# Reshaping a nanobody's interface with a recombinase-domain protein

The target is a resolvase/invertase-type recombinase catalytic domain-containing protein from Euryarchaeota.

Target sequence: MQPKNEELLKFEGIISELKRRDIVVLTHRPTRWGYVVDAVIPSEKVVILKMPDFFKFGVAMRMLQDLTTKLNGDGYQVLMMPRRKMNAEQISAFCDEISVKSPVLAA

Starting nanobody, numbered sequentially along the chain: EVQLVESGGGLVQPGRSLTLSCAASGFTLSLLILGWYRQAPGKQRELVAAIYFDDPNYADSVKGRFTISRDNAKNSIYLQMNSLRPEDTALYYCAALRIRNFNDYWGQGTQVTVSS

Folding the sequences together gives this model.
Amino acid sequence: MQPKNEELLKFEGIISELKRRDIVVLTHRPTRWGYVVDAVIPSEKVVILKMPDFFKFGVAMRMLQDLTTKLNGDGYQVLMMPRRKMNAEQISAFCDEISVKSPVLAA
Amino acid sequence: EVQLVESGGGLVQPGRSLTLSCAASGFTLSLLILGWYRQAPGKQRELVAAIYFDDPNYADSVKGRFTISRDNAKNSIYLQMNSLRPEDTALYYCAALRIRNFNDYWGQGTQVTVSS
């Protein structure tokens, strides 16, 4: 039986898939506003943030919306990654979303 | 265009059950954070339940009584509310949040009134 790659169900799975697609990803990058983002994909102008804990959802969402507005101002789009493991199809769909070109909309 | 339409609200006695439905149009539900919020008169809107993929989350005040679910084939989400209490009285909103840039979409709300 072929071993299953369970590690592809997490953040590391997304990083591995991006590397397989020959896409440069930078991790744990500080911003000038004091936030540290989980990943940056410079070629796509995308920042990845991990999904906050749902029981802190109200406070965390305001903080993330504020950071998103700032990142959009710098020309970056923001994608939220779930906290739970993702299967290979979900990882592929998330990585496809990274390459989707959408105009940044001002709030 | 994305639209969310809630239904299933009404007047119900304490201890009874209701199921709220939210139908989405203009997009598919994949890669969305889906949720139910409520607002009682004079109070701030609060999160009741949210779901992303298969990961539901609930406010402490509704845990064990409410269940959020989704049906991607019907492009709909549901809130099953059991053991309703007067303090659950509120206008209930369906909300969808895209994982890209937190573009949010809100329904018009459906009233739930729990009274004797």

All structures and binding effects here are predicted by computer, and none has been measured.

## L31→F

What happens when leucine 31, in the binder's CDR1, becomes phenylalanine? The modelled interaction gets stronger. Leucine only grazes target A93 and E97, whereas the ring rests against target L79, F94 and E97, probably filling this partly hydrophobic patch better. Binder Y52 also gains a hydrogen bond to the backbone of target M80, though binder F53 leaves target M86 and Q90. This variant becomes the current lead.

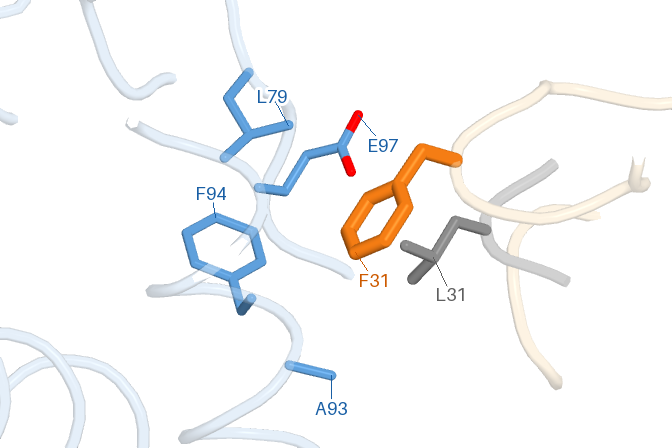
L31→F beside target L79, A93, F94 and E97, with the old side chain gray, the new one orange and target residues blue. Each close-up shows one of several predicted models, with close polar atoms joined by dashes; only those that persist from model to model count as bonds in the text.

## Y52→K

Can lysine stand in for tyrosine 52 in CDR2? The mutation is predicted to be very harmful. Tyrosine lies against target M51, M80 and P82 and hydrogen-bonds to the M80 backbone. The lysine variant cannot be placed reliably, so we can only infer that a flexible, charged chain suits those nonpolar neighbours poorly.

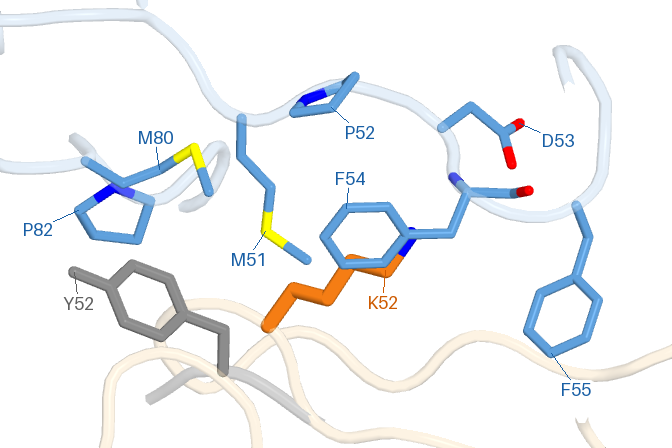
Y52→K laid onto the earlier design's pose, near target M51, F54, M80 and P82.

## F31→M

Would methionine serve at binder position 31? The modelled interaction gets weaker. Phenylalanine's contacts with target L79, F94 and E97 give way to a faint touch on A93, and the binder shifts. Both side chains are hydrophobic, which suggests that shape matters too.

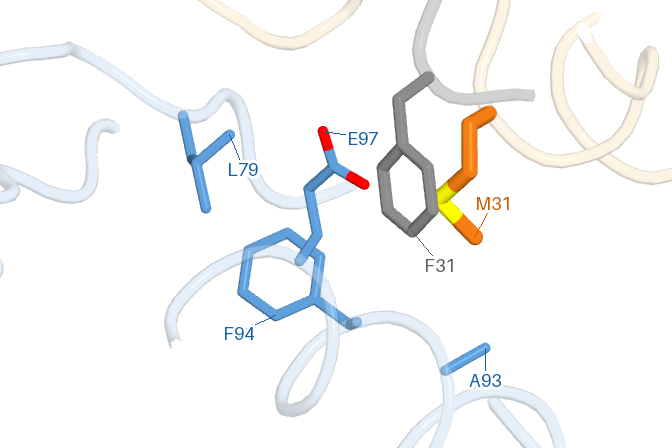
F31→M with target L79, A93, F94 and E97.

## Y52→H

How does a different ring, histidine, fare at binder position 52? The modelled interaction becomes much weaker. Histidine still meets target M51, M80 and P82, but the hydrogen bond to the M80 backbone disappears, as does the salt bridge from binder D55 to target R84. The shorter side chain may be unable to reach where tyrosine's hydroxyl does.

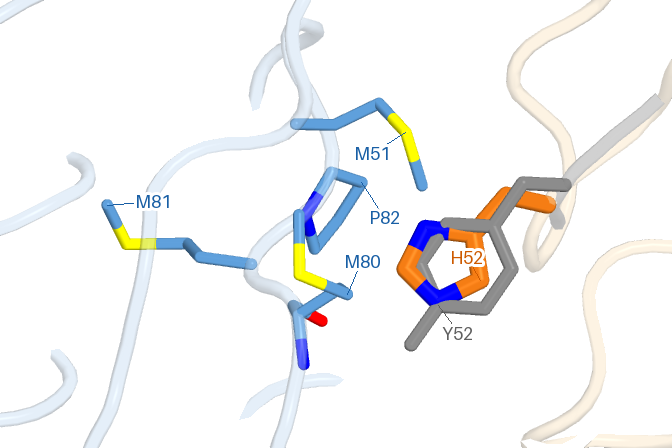
Y52→H among target M51, M80, M81 and P82.

## N57→V

What if polar asparagine 57 in CDR2 becomes valine? This is predicted to be helpful. Asparagine touches target F55, while valine sits against target F54 and F57. Binder L47, in the framework, also moves from target F55 to F57, binder A50 joins it there, and binder I33 gains target M61. A small, nonpolar branch plausibly suits these aromatic rings better than an amide. The current lead now carries F31 and V57.

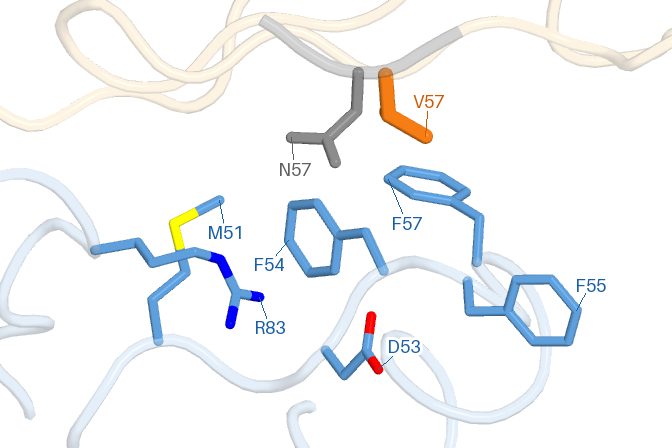
N57→V near target F54, F55 and F57.

## F31→L

With V57 in place, can binder position 31 return to leucine? The reversal greatly weakens the modelled interaction. Leucine contacts target A93 and E97 but misses L79 and F94. The pose moves, and binder I33 loses target M61 and M80. Phenylalanine may therefore help seat the whole nanobody.

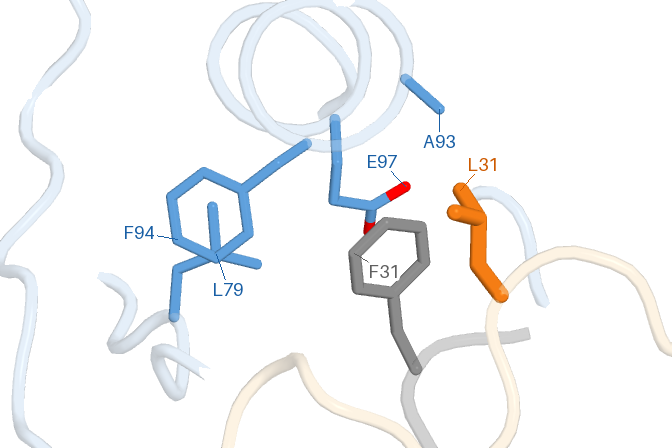
F31→L with target L79, A93, F94 and E97.

## Y52→H alongside V57

Does histidine at binder position 52 behave differently in this background? Again it is predicted to be very harmful. This time no dependable binding arrangement emerges, so we cannot tell what becomes of tyrosine's contacts with target M51, M80 and P82. The current lead keeps Y52.

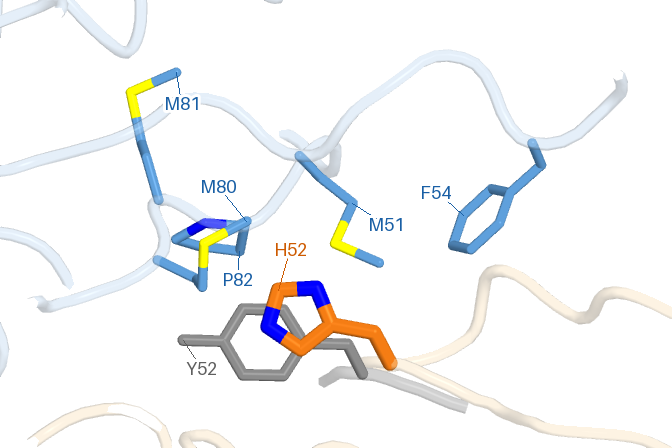
Y52→H with target M51, F54, M80, M81 and P82.

## F31→E

What does a negative charge do at binder position 31? With glutamate, the modelled interaction gets far weaker. The variant's placement is too uncertain to read contacts from. A likely explanation is that a carboxylate offers little to target L79 and F94, where the ring sits, and repels target E97.

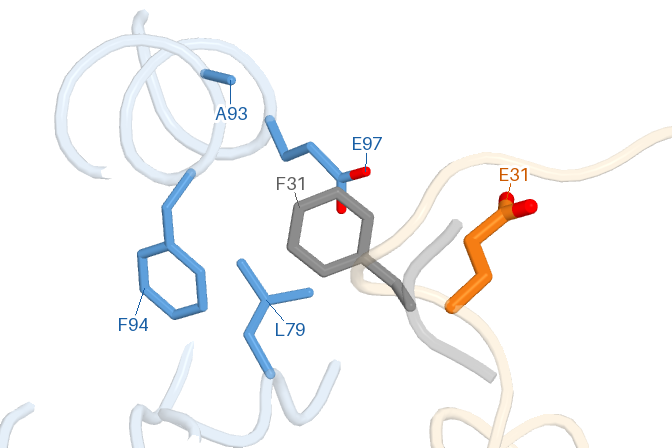
F31→E beside target L79, A93, F94 and E97.

## F53→Y

Is there room for tyrosine's hydroxyl on phenylalanine 53 in CDR2? The addition is predicted to be very harmful. Tyrosine keeps phenylalanine's contact with target P82 and adds target R84, while binder I33 loses target M61. These modest differences do not explain so large a penalty.

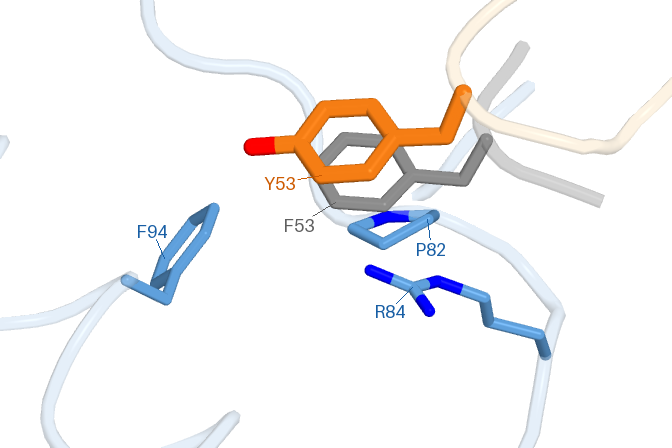
F53→Y near target P82, R84 and F94.

## F31→M alongside V57

And methionine at position 31, now that the binder carries V57? The modelled interaction weakens sharply. Methionine reaches target A93 instead of L79, F94 and E97. As the binder shifts, its I33 loses target M61, and both its I33 and Y52 lose their packing against target M80. As with leucine, the disturbance seems to spread across the interface.

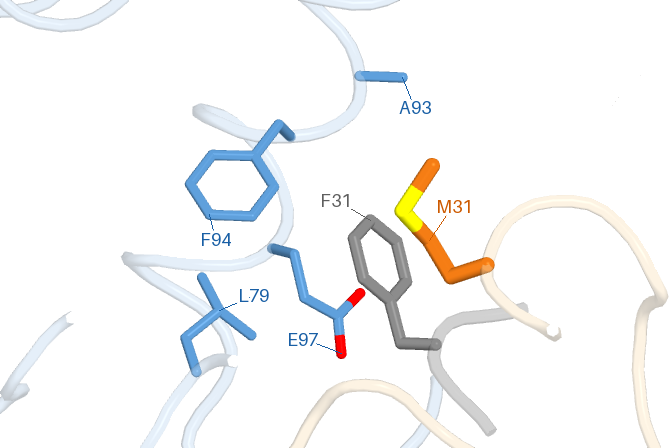
F31→M among target L79, A93, F94 and E97.

## F102→Y

How does CDR3 respond when phenylalanine 102 becomes tyrosine? The mutation is predicted to be harmful. Phenylalanine lies along a target helix, touching M61, L64, Q65 and T68. Tyrosine retains only the polar Q65 and T68, and binder I99 loses its packing against target M80. Perhaps the hydroxyl keeps the ring from settling against the helix's hydrophobic residues.

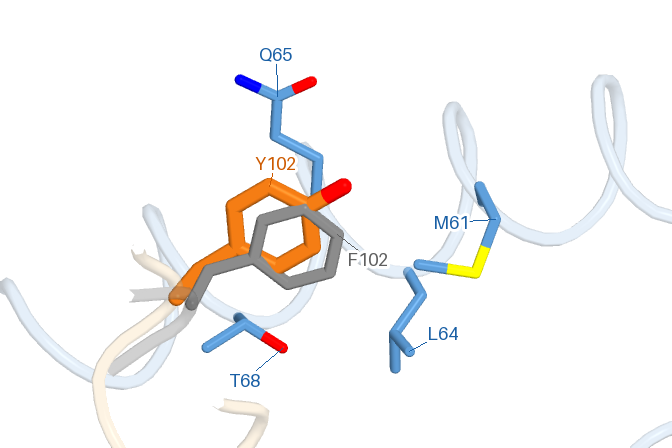
F102→Y with target M61, L64, Q65 and T68.

## R100→I

Could hydrophobic isoleucine replace arginine 100 in CDR3? The modelled interaction gets much weaker. Arginine forms a salt bridge with target E97, hydrogen-bonds to Q77 and the E97 backbone, and lies against Q77 and S102, while its own backbone bonds to target N72. The variant has no trustworthy pose, but isoleucine's side chain can supply neither charge nor hydrogen bonds, which probably accounts for the loss.

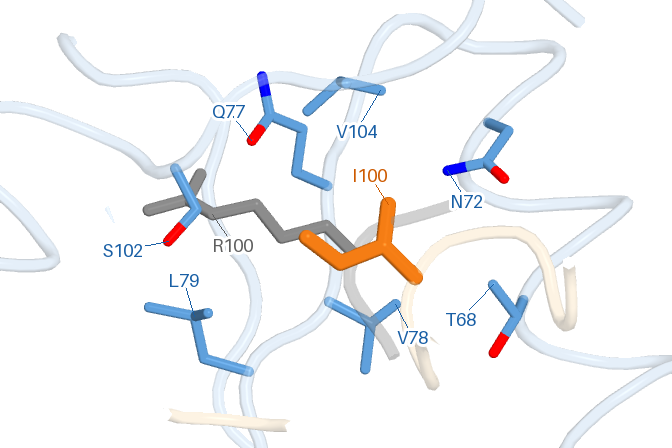
R100→I near target N72, Q77, L79 and S102.

## F31→R

What about a positive charge at binder position 31? Arginine is predicted to be very harmful. It does form a salt bridge with target E97, but gives up phenylalanine's contacts with L79 and F94. The binder repositions, and its I33 parts from target M61 and M80. The charge pair apparently cannot repay the lost hydrophobic fit.

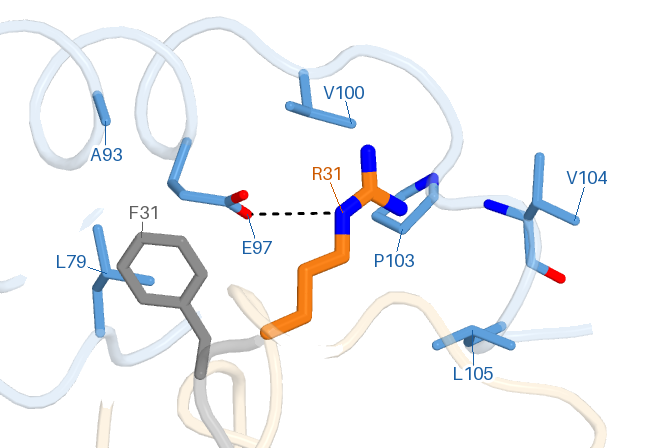
F31→R with target L79, A93, E97 and V100.

## Y52→A

What follows from trimming binder Y52 to alanine? A far weaker modelled interaction. Alanine touches target F54 in place of M51, M80 and P82, the hydrogen bond to the M80 backbone is gone, and the pose changes. Together with lysine and histidine, this suggests that the site favors both a broad ring and a well-placed hydrogen-bond donor.

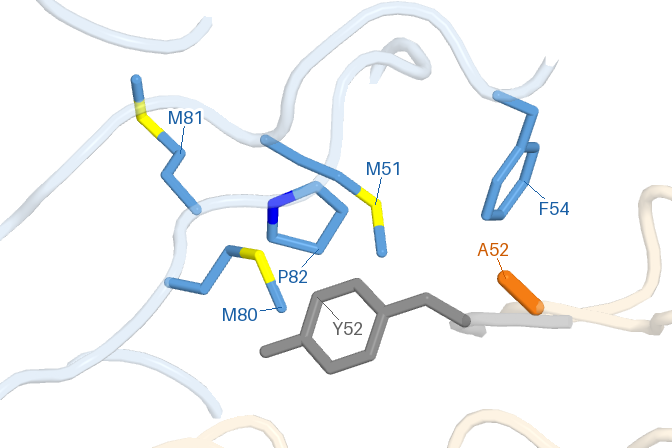
Y52→A among target M51, F54, M80, M81 and P82.

## F31→Y

Is tyrosine interchangeable with phenylalanine at binder position 31? The swap is predicted to be very harmful. Both rings contact target L79, F94 and E97. Elsewhere, binder D54 loses its packing against target R84 and binder F102 loses target T68, while binder N101 gains target Q77. The contacts leave the size of the penalty unexplained, though partly burying a hydroxyl could be costly.

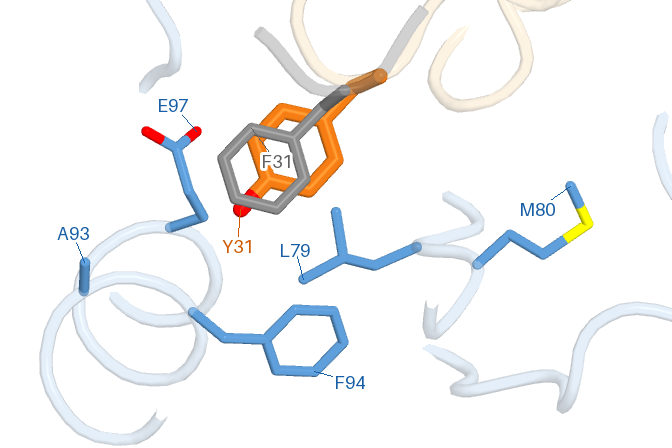
F31→Y beside target L79, M80, A93, F94 and E97.

## F53→P

How does CDR2 take a proline at position 53? The modelled interaction grows much weaker. Phenylalanine leans on target P82, whereas the proline variant cannot be positioned with confidence. Proline removes the aromatic ring and constrains the backbone next to binder Y52, and either change could unsettle the loop.

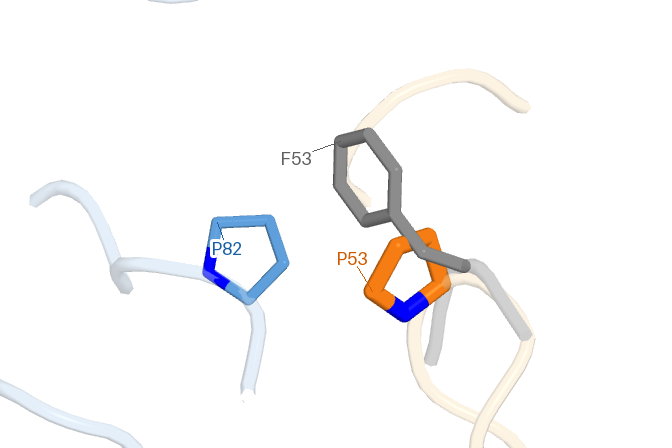
F53→P next to target P82.

## R100→V

Would compact valine suit binder position 100? It is predicted to be severely harmful. No reliable pose is found, and valine has no way to reproduce arginine's salt bridge to target E97 or its hydrogen bond to target Q77. As with isoleucine, the result points to a need for reach and polar chemistry.

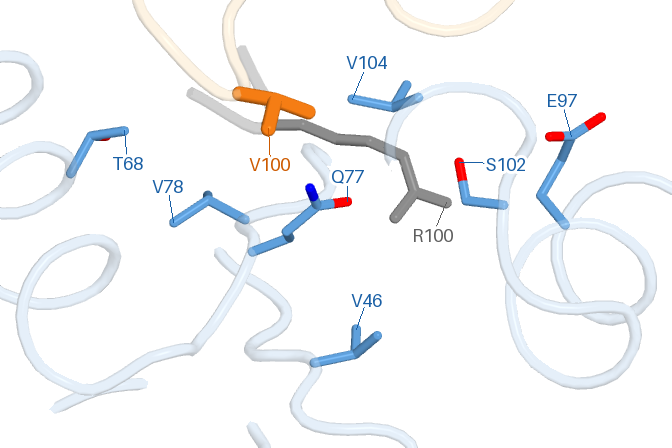
R100→V near target Q77, V78, E97 and S102.

## D104→W

What happens when aspartate 104 in CDR3 becomes tryptophan? The modelled interaction gets stronger. Aspartate makes no consistent contact with the target, while tryptophan reaches target M61, which binder I33 and F102 also touch. The large ring probably extends this hydrophobic cluster without sacrificing an existing contact. The mutation joins the current lead.

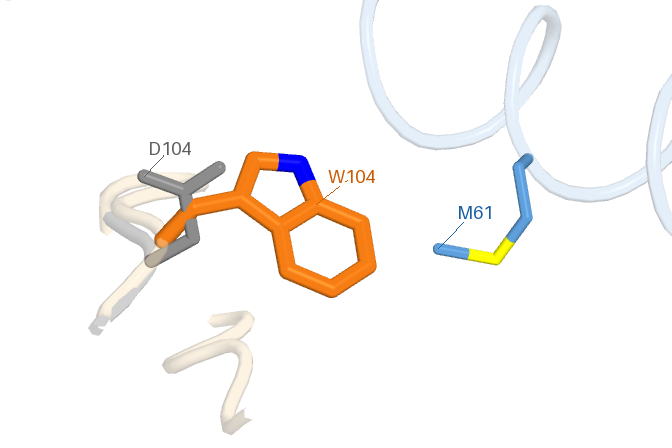
D104→W beside target M61.

## L31→F, N57→V and D104→W together

The best design overall carries these three mutations. Its modelled interaction is far stronger than the starting nanobody's, although the interface is predicted with only moderate confidence.

Final sequence: EVQLVESGGGLVQPGRSLTLSCAASGFTLSFLILGWYRQAPGKQRELVAAIYFDDPVYADSVKGRFTISRDNAKNSIYLQMNSLRPEDTALYYCAALRIRNFNWYWGQGTQVTVSS

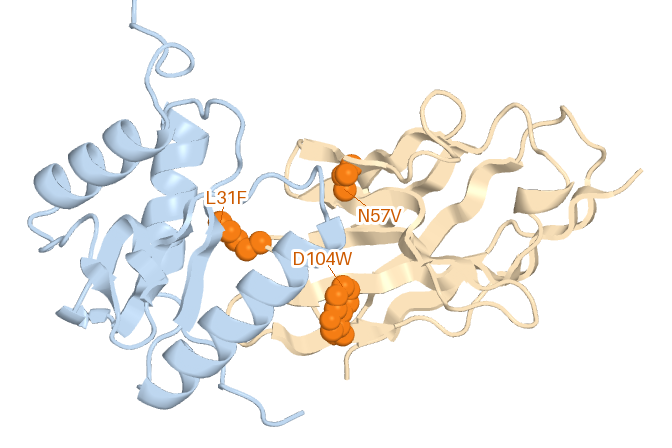
The whole final complex, with the target pale blue, the binder pale orange and the side chains from L31→F, N57→V and D104→W as orange spheres.

## What does this target want from a binder?

The predictions favor closely fitted hydrophobic side chains in three places. Binder position 31 does best with phenylalanine against target F94 and E97. Valine suits position 57, meeting target F54 and F57, with binder L47 and A50 sharing the latter ring. Tryptophan at 104 joins binder I33, L97 and F102 around target M61.

They also favor keeping two residues that combine packing with polar bonds. Binder Y52 covers target M51, M80 and P82 while bonding to the M80 backbone, and binder R100 engages target Q77 and E97. Phenylalanine remains the preferred choice at binder position 53, against target P82, and at 102, along the target helix.

Among the mutations tried, the predictions argue against charged or aliphatic side chains at binder position 31, any replacement of Y52, proline at 53 and short hydrophobic side chains at 100. They also caution against treating tyrosine as a safe substitute for phenylalanine: at binder positions 31, 53 and 102 alike, the extra hydroxyl weakens the modelled interaction.